# Reshaping a minibinder along the strands of a Pseudomonas fimbrial protein

Let's begin with the surface the binder covered: a run of beta strands and neighbouring loops on a fimbrial-type adhesion domain-containing protein from Pseudomonas.

Here was the target, possibly one domain of that protein: MEHTLTVQSQGTTQLVNDIFFAGCESVGAAVNVSMGKQTIDNLKKGSVKEVPFNFDVRCEGLKPDTKVPVKVYFEGNSQADGLLKLSKLGQAGVASGVGISLVNDKGVKLPFDISRSIALDWNREIAEGSIYRFSGSAKYVPTGGEMKPGKGDATMSFVLNYN

And here was the 63-residue starting minibinder: MTYIEIAMKLFETSEKNLLKVLKYYFGSEDYSTEEDFENLTEKQYIGFVEWRSKNLKLYRIKI

Predicted starting complex, target first:
């Protein structure tokens, strides 16, 4: 007959299950980007490696005649598009004067705003729909302050936007 | 808890990011501040929460 939506403190799982009929979702395990060790001298020289990373998105649905682009944007503690701050910046043992530069495989700085979401590349057809792929890279860059050694960890999220 | 605090917890996001999404949802600068969020009607708030839950999915990346 009708559906009663109850908004509770339980979190997102119940809302997603109650509302979601078709769409896209990440395939596979959480994305981990291993940056390795870097020296301050290499950072000052710009002699740091770009570390590639990818994630796949599976899109399913009952939309036989629509090829809506799947888009993504990112959330995190960024200074600007394509520039992510380190986790726990300012705490003991964390590097300073360094951030993480993020671009996709077309050289586009990764957007940290939904209004600048970027399209994923279609990768292949599967039985349940299609796979779309993000390909990009991360590298350490100086951010203008005094550089001090320490941990260079960071986190962010990608957010699927197929609106 | 306030509307914005509930939504930040529910969607595991910061106030800054949440307000950007609010502005996007309404398509207007009139819905871009914390005060704007708190001044939403109940119907507007529920509509936004339901829309975001359905249309945006968040996944973690560790670096």
């Amino acid at each position: 007959m009708e559906h009663t939506l109850t908004v509770q403190s339980q979190g997102t799982t119940q809302l997603v299950n109650d509302i979601f009929f078709a769409g896209c979702e990440s395939v596979g395990a959480a994305v981990n980007v291993s940056m390795g060790k870097q020296t301050i001298d290499n950072l000052k020289k710009g002699s740091v490696k770009e570390v590639p990373f990818n994630f796949d998105v599976r899109c399913e649905g009952l939309k036989p005649d629509t090829k809506v682009p799947v888009k993504v944007y990112f959330e995190g503690n960024s200074q600007a598009d394509g520039l992510l701050k380190l986790s726990k910046l300012g705490q003991a043992g964390v590097a300073s004067g360094v951030g993480i530069s993020l671009v996709n495989d077309k050289g586009v700085k990764l957007p940290f705003d939904i209004s600048r979401s970027i399209a994923l590349d279609w990768n292949r057809e599967i039985a349940e729909g299609s796979i779309y792929r993000f390909s990009g890279s991360a590298k350490y860059v100086p951010t203008g302050g005094e550089m001090k050694p320490g941990k260079g960890d960071a986190t962010m999220s990608f957010v699927l936007n197929y609106n | 808890m306030t509307y914005i605090e509930i939504a930040m917890k529910l969607f595991e996001t910061s106030e800054k990011n949440l307000l950007k999404v609010l502005k996007y949802y309404f398509g207007s600068e009139d819905y871009s501040t914390e005060e704007d969020f708190e001044n939403l009607t109940e119907k507007q708030y529920i509509g936004f929460v339901e829309w975001r839950s359905k249309n945006l999915k968040l996944y973690r990346i560790k670096i």

Every structure and binding outcome I'll describe was computed, and none was measured. Each variant carried swaps in the binder and was compared with the parent sequence, the best design up to that point.

## Isoleucine in place of Tyr24, lysine in place of Arg52

The binder's Tyr24, in helix 2, rested against target Ile114 and Ser115, while its Arg52, in helix 4, formed a salt bridge with target Glu75. Following these swaps, predicted binding was reduced, and the parent sequence stayed. Lysine kept the bridge, but isoleucine lost Ser115, and hydrogen bonds elsewhere disappeared. Either swap could have been responsible.

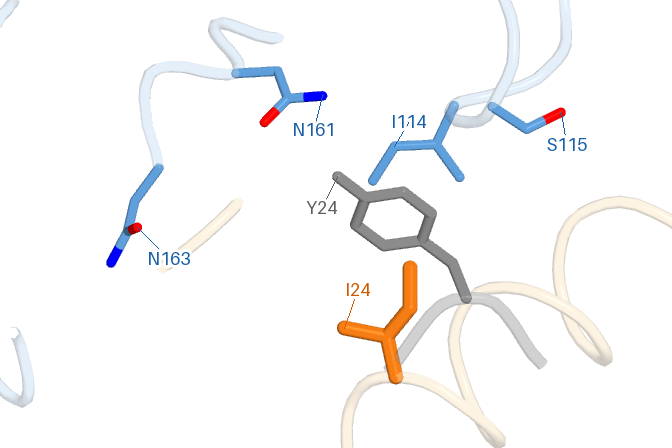
Isoleucine (orange) in place of Tyr24 (gray), with target Ile114, Ser115, Asn161 and Asn163 (blue). Each close-up shows one of several predicted models, with close polar atoms joined by dashes; the discussion ignores those that don't recur across predictions.

## Aspartate in place of Asn17, histidine in place of Lys57

The binder's Asn17, in helix 2, touched target Glu75, and its loop residue Lys57 shared a backbone hydrogen bond with target Leu160. With both swaps, the binder was expected to bind far more tightly, and both were kept. Despite the like charge of Glu75, aspartate bonded to the backbone of target Gly76, while histidine added contact with target Tyr162. Either gain might have mattered.

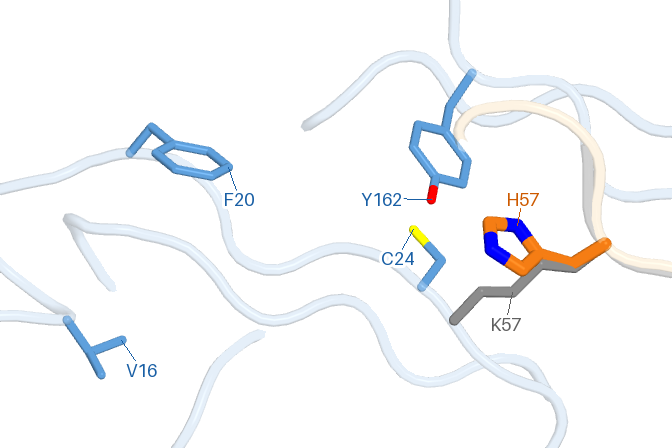
Histidine in place of Lys57, with target Val16, Phe20, Cys24 and Tyr162.

## Phenylalanine in place of Leu56

The binder's loop residue Leu56 lay against target Ile114, Val159 and Asn161. Phenylalanine was evaluated here, and the result was a much looser predicted binder than the parent sequence, so leucine stayed. The ring additionally reached target Tyr73 and Leu160. Extra contacts don't explain a loss, though the bulk may have strained the fit.

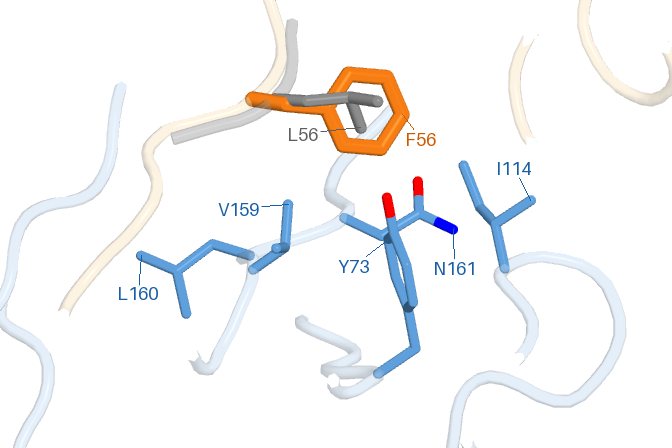
Phenylalanine in place of Leu56, with target Tyr73, Ile114, Val159, Leu160 and Asn161.

## Glutamine in place of Asp17, valine in place of Tyr59

The binder's Asp17 bonded to target Gly76, and Tyr59, on its strand, spanned target Glu25, Ser26, Phe158 and Leu160. Following the swaps, modelled binding was greatly reduced, and neither was kept. Glutamine traded Gly76 for the backbone of target Phe112. Valine lost Glu25, Leu160 and a hydrogen bond to Ser26, plausibly for want of tyrosine's reach and hydroxyl.

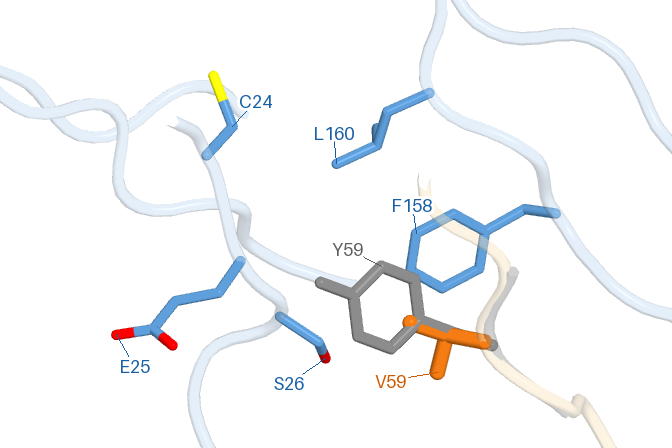
Valine in place of Tyr59, with target Glu25, Ser26, Phe158 and Leu160.

## Tyrosine in place of Val21

Val21, in the binder's second helix, only grazed target Tyr73, Glu75 and Ile114. With tyrosine, the binder was expected to bind far less tightly, so valine remained. The variant could not be placed reliably on the target. My inference is that light contact did not mean room for a ring.

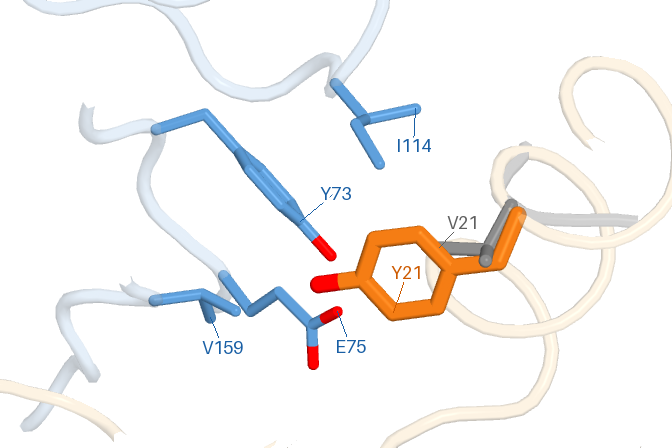
Tyrosine in place of Val21, overlaid on the parent's pose, with target Tyr73, Glu75, Ile114 and Val159.

## Glutamate in place of Asp17, leucine in place of Trp51

The binder's Asp17 met target Glu75 and Gly76, while its Trp51, in helix 4, brushed target Ile114 and Asn163. This pair, once evaluated, gave a much looser predicted binder and was dropped. No trustworthy complex emerged, so contacts can't tell us whether the longer acid or the missing ring mattered.

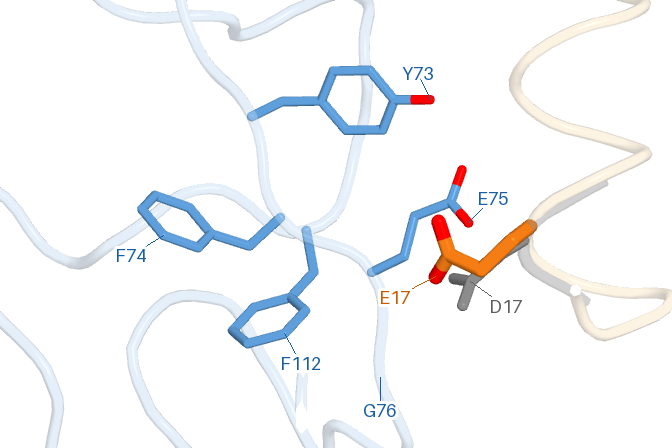
Glutamate in place of Asp17, overlaid on the parent's pose, with target Glu75, Gly76 and Phe112.

## Lysine in place of Leu58

On the binder's strand, Leu58 sat against target Ser157 and Val159. Following this swap, predicted binding was enhanced, and lysine joined the parent sequence. It kept both contacts and added a salt bridge to target Glu75, although binder Arg60 lost its hydrogen bond to Ser157. Lysine's hydrocarbon stem probably stood in for leucine while its charged tip reached the acid.

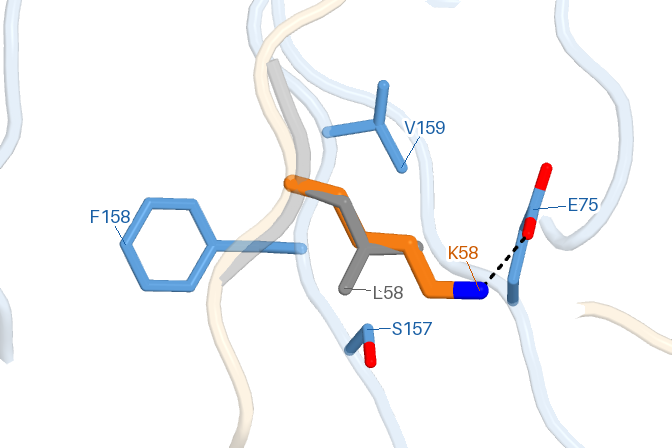
Lysine in place of Leu58, with target Glu75, Ser157, Phe158 and Val159.

## Valine in place of Arg52, phenylalanine in place of His57

The binder's Arg52 paired with target Glu75, and its His57 now hydrogen-bonded to target Tyr162 as well as Leu160. With these swaps, the binder was expected to bind much less tightly, and both were discarded. Its placement was uncertain, but neither hydrophobic side chain could have supplied a salt bridge or hydrogen bond, which may explain the loss.

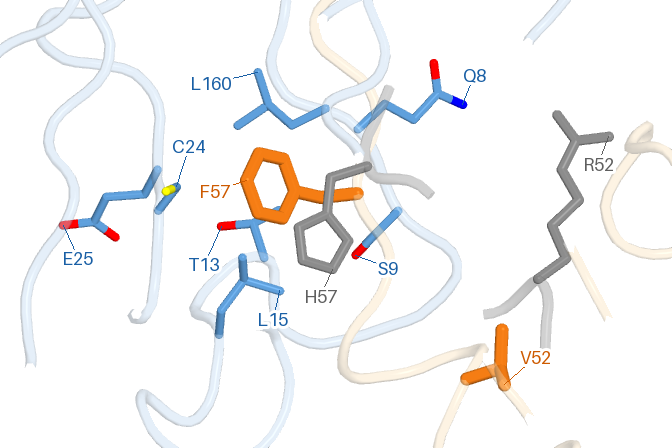
Phenylalanine in place of His57 and valine in place of Arg52, with target residues including Cys24, Glu25 and Leu160.

## Glutamate in place of Lys9, lysine in place of Glu15

The binder's Lys9 and Glu15, in helices 1 and 2, had no lasting contact with the target. Evaluating these charge reversals gave a predicted binder about as tight as the parent sequence, which was retained. The new residues found no steady partners either, probably explaining the indifference.

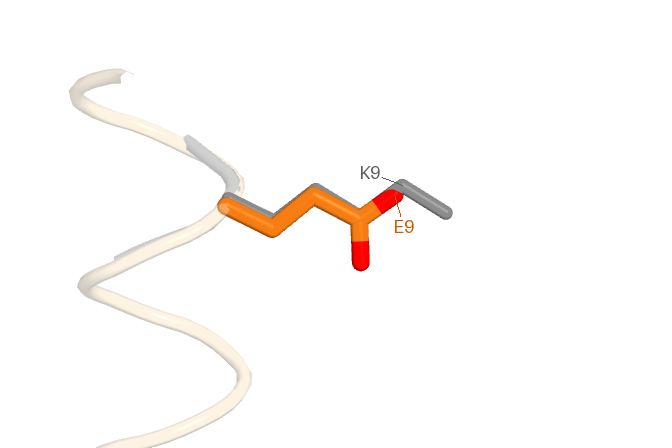
Glutamate in place of Lys9, with no target residue near enough to draw.

## Asparagine in place of Lys20, lysine in place of His57

The binder's Lys20, in helix 2, bonded to the backbone of target Phe112 and touched Asp113 beside it; binder His57 engaged target Leu160 and Tyr162. Following the swaps, computed binding was enhanced, and both were carried forward. Asparagine kept only Asp113. The restored lysine held Leu160 and exchanged Tyr162 for a hydrogen bond to the backbone of target Cys24. That bond may have helped, but neither swap was tested alone.

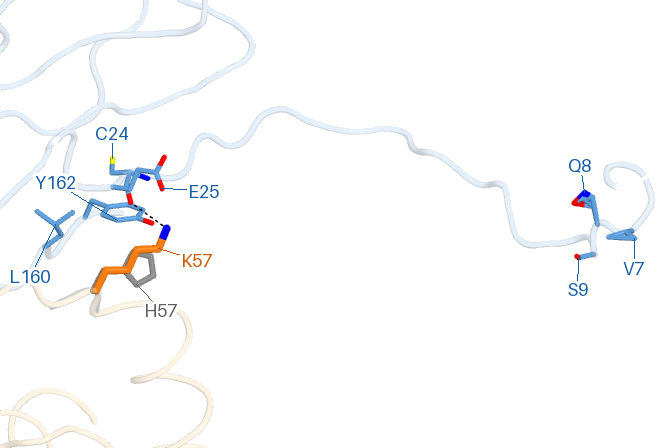
Lysine in place of His57, with target Cys24, Glu25, Leu160 and Tyr162.

## Serine in place of Asn20, glutamate in place of Tyr59

The binder's Asn20 touched target Asp113, and its Tyr59 still covered target Glu25, Ser26, Phe158 and Leu160. With this pair, the binder was expected to bind far less tightly, so the parent sequence stood. Serine hydrogen-bonded to Asp113, but glutamate lost Glu25, Leu160 and the Ser26 bond. Bonds to target Gly76 and Cys24 also vanished. An acid probably suited this partly hydrophobic patch poorly.

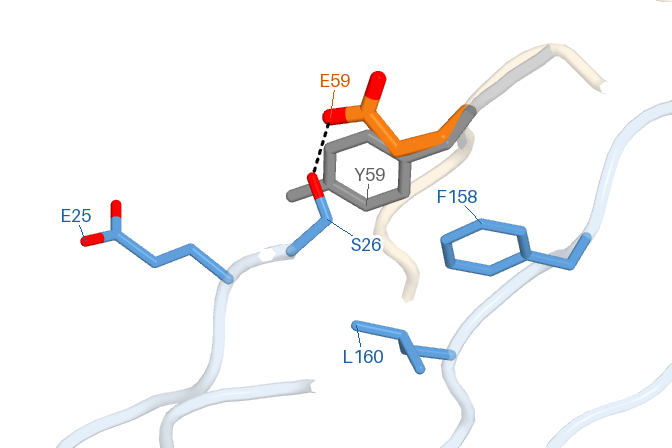
Glutamate in place of Tyr59, with target Glu25, Ser26, Phe158 and Leu160.

## Glutamine in place of Asp17, asparagine in place of Tyr24

The binder's Asp17 held target Gly76, and its Tyr24 covered target Ile114 and Ser115. When these swaps were evaluated, the result was a much looser predicted binder, and neither survived. Glutamine again bonded to target Phe112 instead of Gly76, and asparagine, like isoleucine earlier, lost Ser115. Both losses may have contributed.

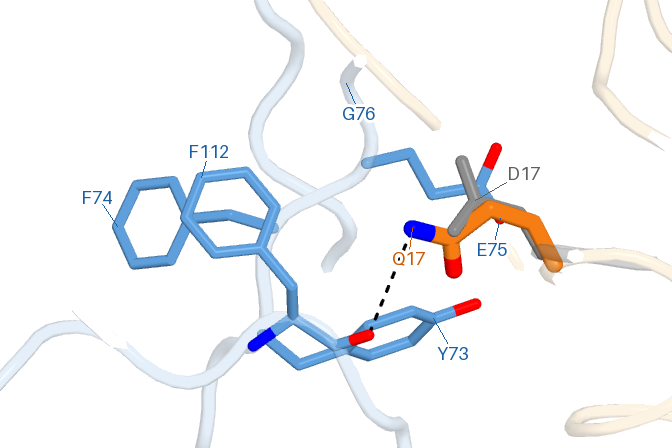
Glutamine in place of Asp17, with target Glu75, Gly76 and Phe112.

## Lysine in place of Asp17, leucine in place of Lys58

Both binder residues sat by target Glu75, Asp17 as a like charge and Lys58 as a salt-bridge partner. Following the swaps, predicted binding was sharply reduced, and both were rejected. The new lysine scarcely reached Glu75 and made no bond to target Gly76. Glu75 also lost its bridges to binder positions 52 and 58 and its hydrogen bond to binder Thr13. Relocating the positive charge apparently unravelled that network.

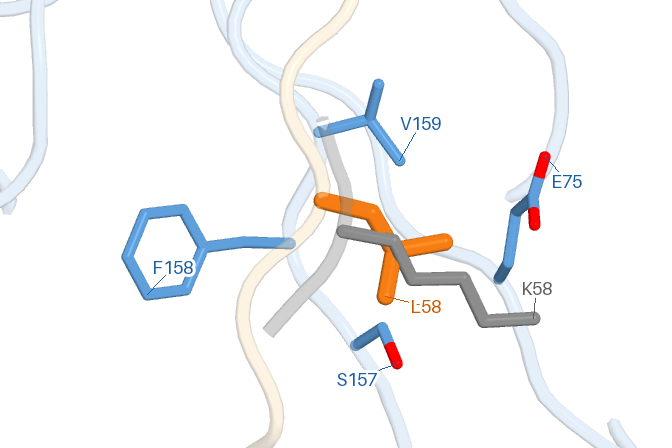
Leucine in place of Lys58, with target Glu75, Ser157, Phe158 and Val159.

## Glutamine in place of Arg60

Arg60, on the binder's strand, shared a backbone hydrogen bond with target Val31. With glutamine, the binder was expected to bind about as tightly, and arginine stayed. Glutamine only skimmed Val31 and nearby target residues, suggesting that this side chain contributed little.

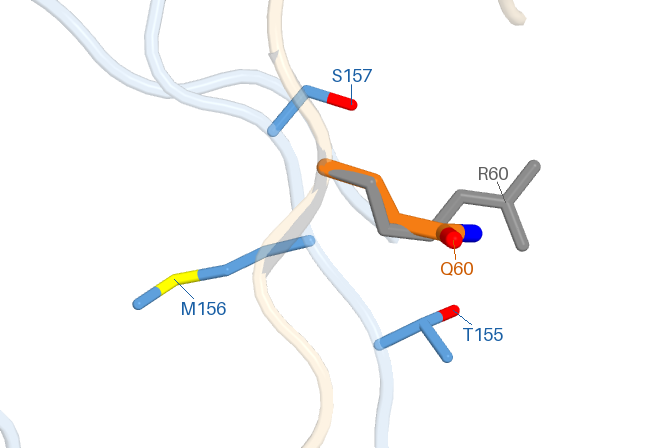
Glutamine in place of Arg60, with target Thr155, Met156 and Ser157.

## Alanine in place of Lys16

The binder's Lys16, in helix 2, just brushed target Ser78. Alanine was evaluated, giving about as tight a predicted binder as the parent sequence, which remained unchanged. Alanine made no persistent contact, but there was presumably little to lose.

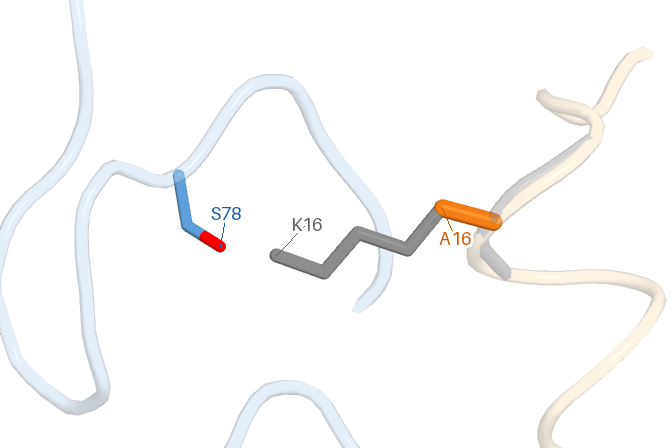
Alanine in place of Lys16, with target Ser78.

## Isoleucine in place of Val21, tyrosine in place of Leu56

The binder's Val21 grazed target Tyr73, Glu75 and Ile114, while its Leu56 nestled against target Ile114 and Val159. Following these swaps, modelled binding was greatly reduced, and neither was adopted. Isoleucine made the same faint contacts and tyrosine lost Ile114, though binder Arg52 gained a hydrogen bond to Tyr73. Alongside the phenylalanine variant, this suggests that rings fitted position 56 poorly, without clearing isoleucine.

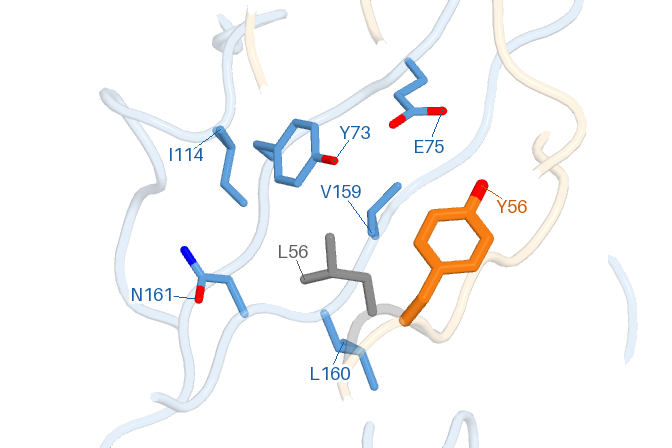
Tyrosine in place of Leu56, with target Tyr73, Ile114 and Val159.

## Leucine in place of Tyr59, alanine in place of Ile63

The binder's Tyr59 lay across target Glu25, Ser26, Phe158 and Leu160, and its Ile63, ending the strand, sat among target Val33, Met35, Ile100 and Ala154. With both swaps, the binder was expected to bind far less tightly, and the parent sequence stayed. There was no dependable pose to inspect, but shrinking two likely anchors may have unseated the strand.

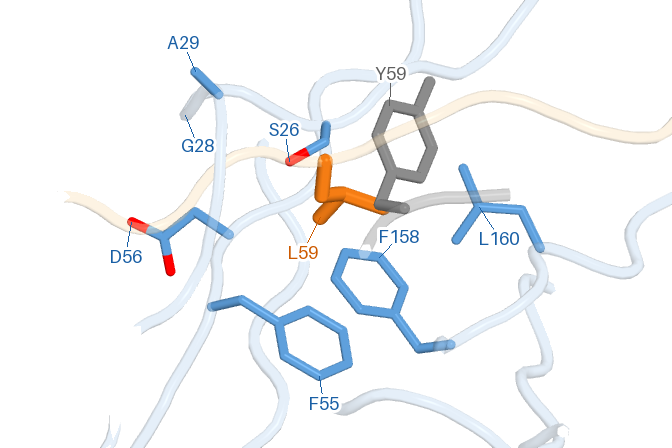
Leucine in place of Tyr59, overlaid on the parent's pose, with target Ser26, Phe158 and Leu160.

## What this target wanted

The best design overall carried aspartate in place of Asn17, asparagine in place of Lys20 and lysine in place of Leu58, with position 57 back to lysine. It was predicted to bind far more tightly than the starting design, with a confidently modelled interface.

Here was its sequence: MTYIEIAMKLFETSEKDLLNVLKYYFGSEDYSTEEDFENLTEKQYIGFVEWRSKNLKKYRIKI

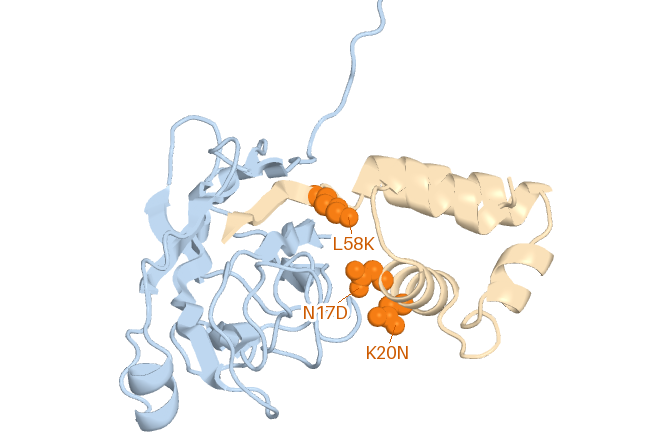
The final complex, with the target pale blue, the binder pale orange and side chains differing from the start as orange spheres.

So what should you take away? The predictions favored a binder whose residues 57 to 63 paired backbone to backbone with two target strands. Along that stretch, they favored tyrosine at 59 and retained the hydrophobic Ile61 and Ile63, although Ile61 was never varied.

Around target Glu75, they favored binder Lys58 and Arg52, with Asp17 bonding to target Gly76. Near target Ile114, they favored compact aliphatic residues at binder positions 21 and 56 and tyrosine at 24. Binder Asn20 and Lys57 were favored as a pair. Of these preferences, only those at 21, 56 and 58 rested on single swaps.

Binder positions 9, 15, 16 and 60 tolerated what was tried. Elsewhere, the predictions argued against rings at 21 or 56, smaller side chains at 59, and stripping Glu75 of its salt-bridge partners.